Client: How does this 65-residue minibinder sit on its target, 5-hydroxyisourate hydrolase?

Target: MTQVVTISTHVLNTATGKPQKGVPVKLEVLTGNGSTWDQVSAESIETNSDGRIDSPFKHTLAVNENTATFRLRFETKDASVFYPYVEIVFVVQRTTGEDKQHLHIPLLLSPYAYSTYRGS

Starting binder: HMNLREARRFAREVWRETRGEFKKPEDAELGRFVLKVLVPEYAQLGDYEKFKRVVRRLMKVLLKN

Modelled complex:
Amino acid sequence: MTQVVTISTHVLNTATGKPQKGVPVKLEVLTGNGSTWDQVSAESIETNSDGRIDSPFKHTLAVNENTATFRLRFETKDASVFYPYVEIVFVVQRTTGEDKQHLHIPLLLSPYAYSTYRGS
Amino acid sequence: HMNLREARRFAREVWRETRGEFKKPEDAELGRFVLKVLVPEYAQLGDYEKFKRVVRRLMKVLLKN
Repeated sequence: MTQVVTISTHVLNTATGKPQKGVPVKLEVLTGNGSTWDQVSAESIETNSDGRIDSPFKHTLAVNENTATFRLRFETKDASVFYPYVEIVFVVQRTTGEDKQHLHIPLLLSPYAYSTYRGS
Repeated sequence: HMNLREARRFAREVWRETRGEFKKPEDAELGRFVLKVLVPEYAQLGDYEKFKRVVRRLMKVLLKN
């Protein structure tokens, strides 16, 4: 049984209290022998006026895949002098007996710090 | 001490007022996390009025949906 993993995000500026619009975001998956990142989407998706992406990224775990390693890349150069980009790497494990799984991975961006959190 | 205590009290009050108003579970979870992150950041800086302003703005964003 395959499993569809969906991943959403939300970019918030914690110094100003405002969402961060216009941030290009892409999702990549680690393939093969753990040395190559493949794009999950053909193009980056920019955050909207609420700091969200309009549709979550989707990736399908094959029947014999128990885990996948993902990388979210945020192009933050127009929002941050110190962080031209931010990459968040994380592992997703198949949930037994389910055909879908959802994760929310936000970016809380400050001038000299950022935070992320695994939501659902 | 007093700035940190006030920041924690304000964050708890905001959470109590908003936790039942979120439309999506993911926004409620993020709202709670935002409050946890901001308390130590602003307690270190000692800017309590900026802390309150930023908190209200971010919660408004998360409640918008």

Consultant: Every structure and outcome here is computed, with no laboratory measurement behind it. On the binder's second helix, Leu30, Phe33, Val34 and Val37 cover a target surface that includes Leu12, Leu108 and Tyr117, while Glu26 and Asp27 form salt bridges with target Arg52. On its third helix, Arg57 and Leu58 lie against the target stretch from Leu12 to Gly17. Each trial alters the parent sequence, meaning the best binder so far.

Client: Are Glu26Asn, Arg57Gln and Leu58His together expected to increase affinity?

Consultant: No, a large decrease is expected. In the parent, Glu26 pairs with target Arg52, Arg57 hydrogen-bonds to the backbone of target Thr16, and Leu58 rests on target Leu12, Thr14 and Gly17. The variant cannot be placed reliably, so its contacts are unknown.

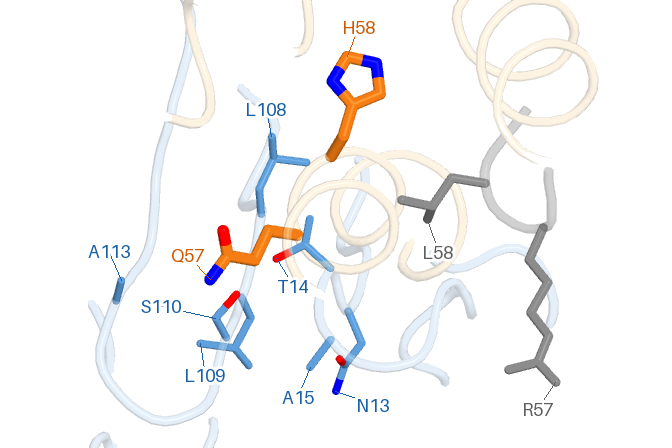
Leu58His and Arg57Gln overlaid on the parent's pose (old side chains gray, new orange), with target Asn13, Thr14, Ala15 and Leu108 in blue. Throughout, dashed lines are the polar contacts of just the one model drawn; the text follows the consensus of the predictions, so the two can differ.

Client: With Lys24Arg, Pro40Asn and Tyr48Ala, would binding suffer?

Consultant: No, predicted binding improves, and all three enter the parent sequence. Unlike the lysine, Arg24 reaches from its loop to target Arg52, despite their like charges. Binder positions 40 and 48 make no steady contact before or after. Removing proline may steady the second helix, but no substitution can be credited individually.

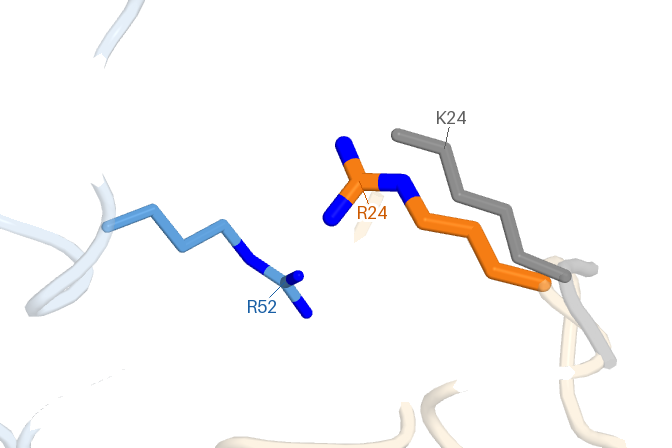
Lys24Arg beside target Arg52.

Client: Gain, loss or no change from Lys36Ala?

Consultant: A predicted gain, and it is kept. Neither side chain at this second-helix position holds a target contact, so the effect seems indirect, perhaps through alanine's preference for helices. Elsewhere, binder Leu45 and Val54 settle on target Ala15 and Thr16. Binder Arg24 leaves target Arg52 for the backbone of target Ser120, and binder Glu26 loses its salt bridge.

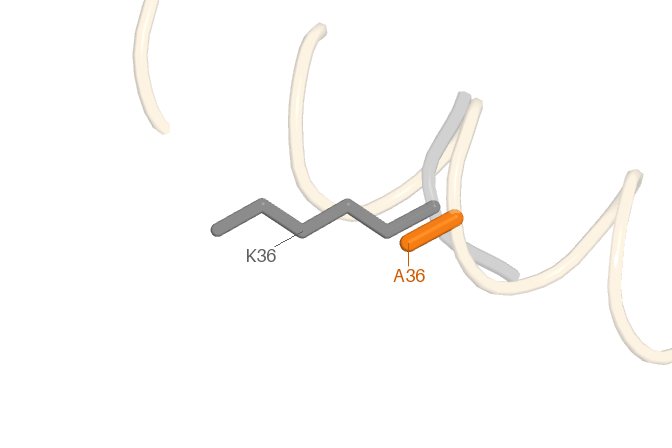
Lys36Ala, with no target residue close enough to draw.

Client: In brief, what is the expected effect of Ala28Lys?

Consultant: It is expected to diminish binding greatly. This second-helix position engages the target in neither form. Binder Arg24 returns toward target Arg52 and binder Val54 leaves target Thr16, but the contacts do not reveal why.

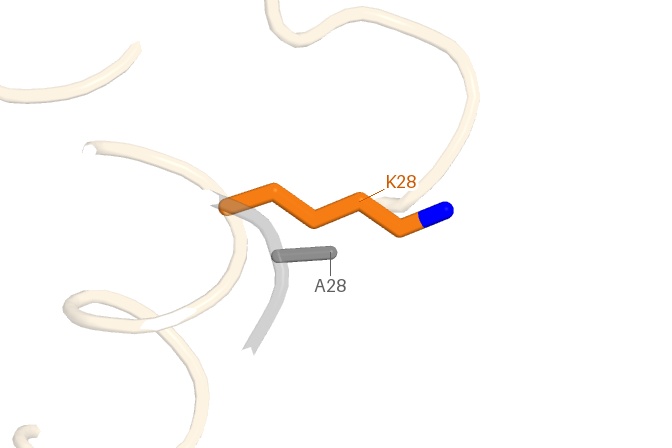
Ala28Lys, with no target residue in drawing range.

Client: Are Glu26Tyr, Gln44Asn and Arg57Glu harmful or helpful?

Consultant: Very harmful, by the prediction. Binder position 26 moves from target Ser120 to His104, and position 44 loses its faint contact around target Pro111. Glu57 only grazes target Gly17, giving up arginine's backbone hydrogen bond. That bond may matter more than relieving the repulsion from target Lys18.

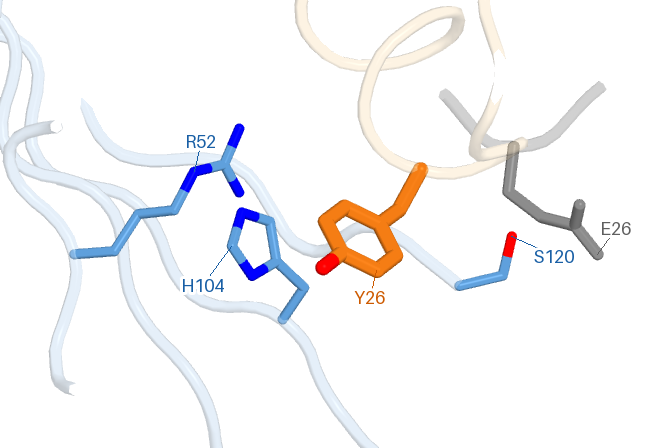
Glu26Tyr with target Arg52, His104 and Ser120.

Client: What happens when the binder carries Leu38His, Leu45Asn and Arg57Trp?

Consultant: Predicted binding deteriorates sharply, with no dependable placement. The parent's second-helix Leu38 and Leu45 cover target Thr14 and Ala15, and its Arg57 bonds to target Thr16. Polar replacements for the leucines and a bulky ring for arginine could all disturb the hold on this loop.

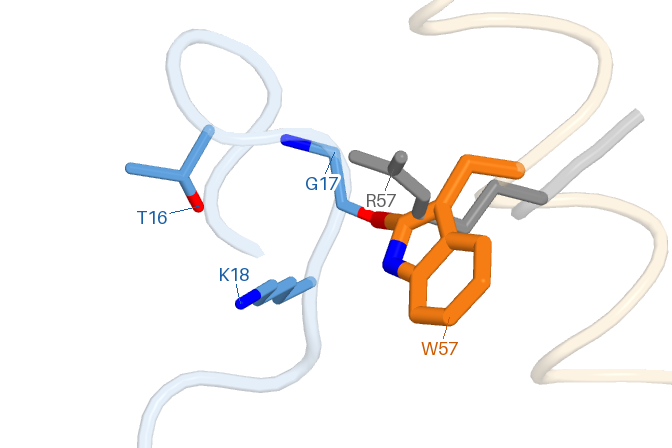
Arg57Trp with target Thr16, Gly17 and Lys18.

Client: Should Arg24Leu, Lys50Trp and Leu58Thr increase affinity?

Consultant: No, a large decrease is expected. Third-helix Trp50 gains packing and a backbone hydrogen bond at target Ala15, but Leu24 loses the bond to target Ser120, and Thr58 merely brushes target Gly17. Threonine may be too short to fill leucine's place against target Leu12.

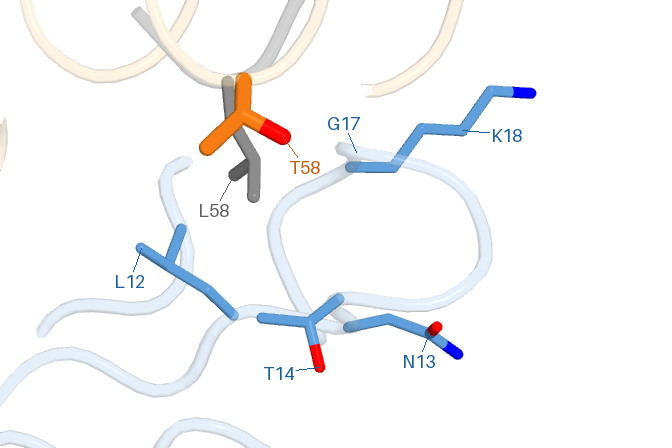
Leu58Thr with target Leu12, Thr14 and Gly17.

Client: Would binding suffer with Gln44Glu, Val54Ala and Leu58Gln?

Consultant: Yes, modelled binding suffers badly, and no trustworthy arrangement emerges. The parent's Gln44 is peripheral, whereas Val54 and Leu58 meet around target Gly17. Shrinking one and making the other polar plausibly weakens that nonpolar patch.

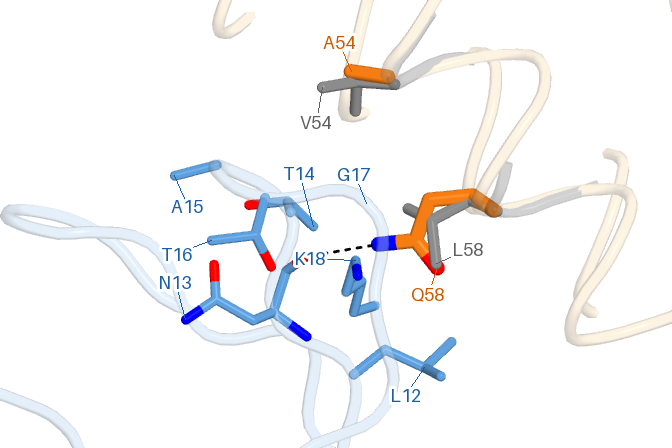
Leu58Gln and Val54Ala with target Leu12 through Lys18.

Client: Gain, loss or no change from Arg24Gln, Arg57Gln and Leu58Thr?

Consultant: A large predicted loss. Gln24 lets go of target Ser120. Gln57 still lies against target Gly17 and Lys18 but lacks the backbone hydrogen bond, and Thr58 again hardly reaches the target. The shorter side chains seem unable to replace those interactions.

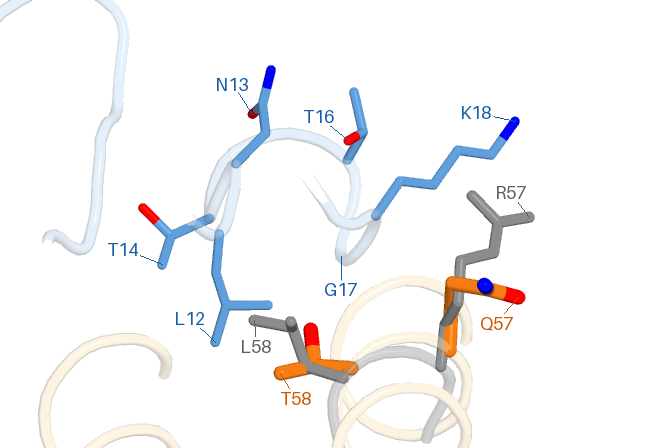
Arg57Gln and Leu58Thr with target Leu12, Thr16, Gly17 and Lys18.

Client: Briefly, what should Asn3Asp, Glu41Leu and Gln44Pro do?

Consultant: They are expected to diminish binding. On the second helix, Glu41 hydrogen-bonds to target Thr14 and Ser110, whereas leucine only leans on that threonine. Pro44 loses glutamine's light contact and may strain the helix. Binder position 3, in a loop, has no steady contact either way.

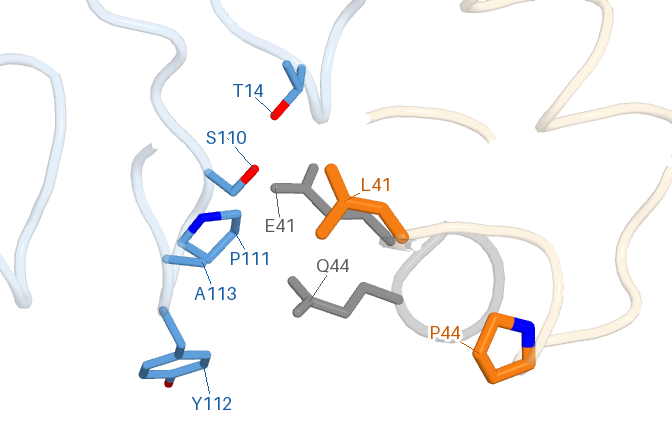
Glu41Leu and Gln44Pro with target Thr14 and Ser110 through Ala113.

Client: Are Glu29Thr, Lys50Val and Arg57Asn harmful or helpful?

Consultant: Strongly harmful, as modelled. Thr29 sits more fully on target Tyr117, while Val50 loses a slight touch on target Ala15. Asn57 keeps contact with target Gly17 but not the bond to target Thr16, again suggesting that arginine's reach is useful.

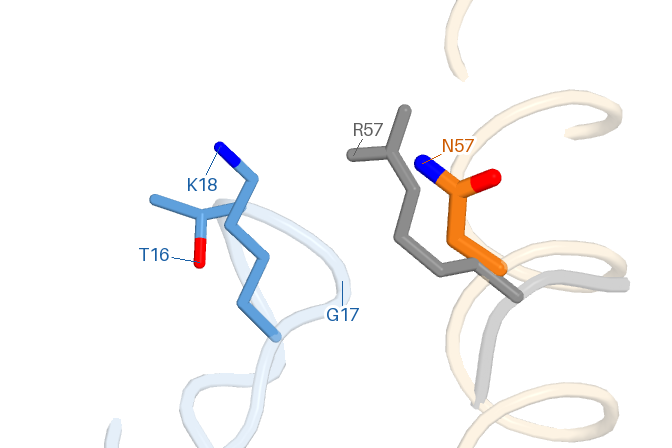
Arg57Asn with target Thr16, Gly17 and Lys18.

Client: What happens with Glu41Leu alone?

Consultant: Computed binding deteriorates severely, leaving the binder's position uncertain. Leucine cannot make glutamate's hydrogen bonds to target Thr14 and Ser110, which is a likely cause. The contacts do not explain why the loss is milder alongside Asn3Asp and Gln44Pro.

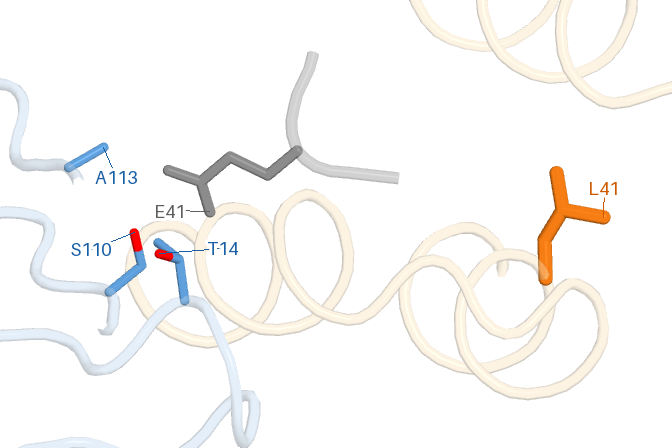
Glu41Leu overlaid on the parent's pose, with target Thr14, Ser110 and Ala113.

Client: Are Val34Lys, Glu41Leu and Val61Ile expected to raise affinity?

Consultant: No, a steep fall is expected, with no reliable docking. In the parent, Val34 touches target Leu108 and Val61 touches target Pro19. Lysine would put a charge against a nonpolar surface, but Glu41Leu alone already causes a large loss, so the other two cannot be judged.

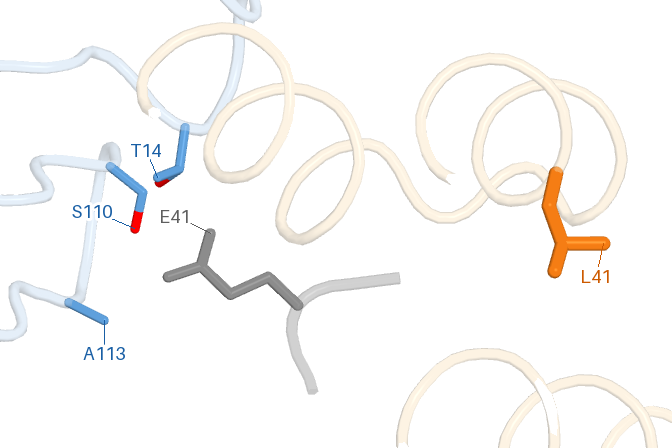
Glu41Leu from this variant, laid onto the parent's pose beside target Thr14, Ser110 and Ala113.

Client: If Arg24Ile, Glu26Ile and Phe33Ile were made, would binding suffer?

Consultant: Yes, it is predicted to suffer heavily, and the complex is poorly defined. The parent's Arg24 and Glu26 contact target Ser120, while Phe33 spreads across target Leu108, Ser115, Thr116 and Tyr117. Isoleucine probably cannot cover that surface as a flat ring does, though its share is not isolated.

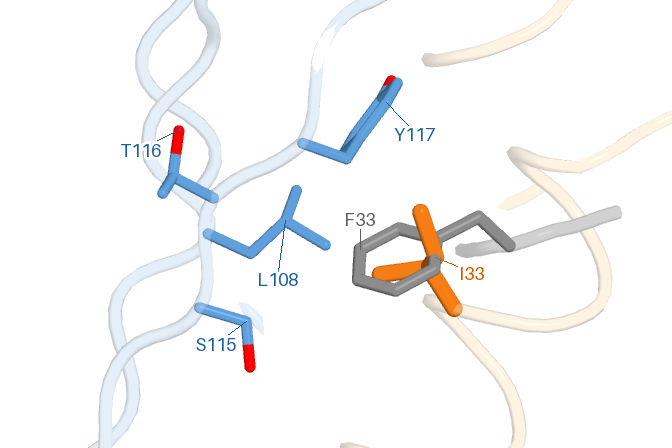
Phe33Ile with target Leu108, Ser115, Thr116 and Tyr117.

Client: Gain, loss or no change from Arg53Glu?

Consultant: A large computed loss. Neither residue at this third-helix position steadily touches the target, yet binder Leu45 and Val54 lose their packing on target Ala15 and Thr16. The charge reversal may shift the helix, but direct contacts give no explanation.

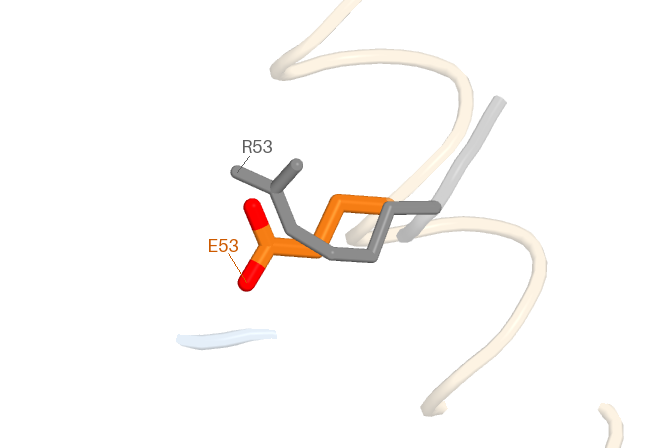
Arg53Glu, with no target residue near enough to show.

Client: In short, what is the expected effect of Glu26Gln, Leu30Tyr and Val54Ser?

Consultant: They are expected to enhance binding, and all are kept. Where Leu30 rests on target Tyr117, Tyr30 also covers target His10, His104 and Pro106 and hydrogen-bonds to His10. Ser54 trades valine's packing for hydrogen bonds to the target backbone at Thr14, Ala15 and Gly17. Gln26 stays against target Ser120. Both the larger ring and the small hydroxyl side chain look well suited, but their contributions cannot be separated.

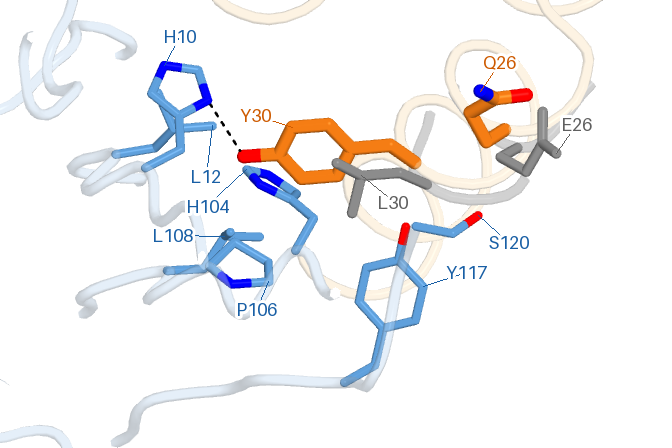
Leu30Tyr and Glu26Gln with target His10, His104, Pro106, Tyr117 and Ser120.

Client: Which design is best overall?

Consultant: That one, with a confidently modelled interface and far better predicted binding than the start. It carries Lys24Arg, Glu26Gln, Leu30Tyr, Lys36Ala, Pro40Asn, Tyr48Ala and Val54Ser.

Final binder: HMNLREARRFAREVWRETRGEFKRPQDAEYGRFVLAVLVNEYAQLGDAEKFKRSVRRLMKVLLKN

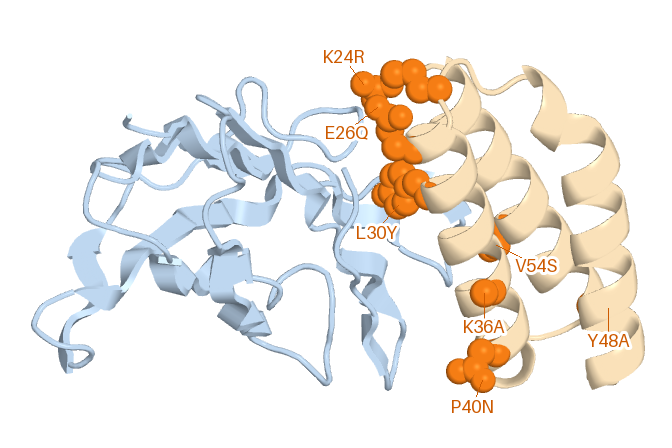
The final complex, with the target pale blue, the binder pale orange and side chains that differ from the start as orange spheres.

Client: What does this target want from a binder?

Consultant: The predictions favor a second helix with aromatic rings at 30 and 33 and compact nonpolar residues at 34 and 37, covering the target around Pro106, Leu108 and Tyr117. Binder position 41 appears to need a hydrogen-bond acceptor such as glutamate for target Ser110. Around the target's Thr14 loop, the favored binder has leucines at 38, 45 and 58, with a small Ser54 and a long Arg57 bonding to exposed backbone. Most of these preferences are inferred from grouped substitutions.

The predictions disfavor Glu41Leu, Ala28Lys and Arg53Glu individually, so even charge changes away from the contact surface call for care. They also disfavor every tested combination that replaces Arg57 or puts a polar side chain in place of Leu58.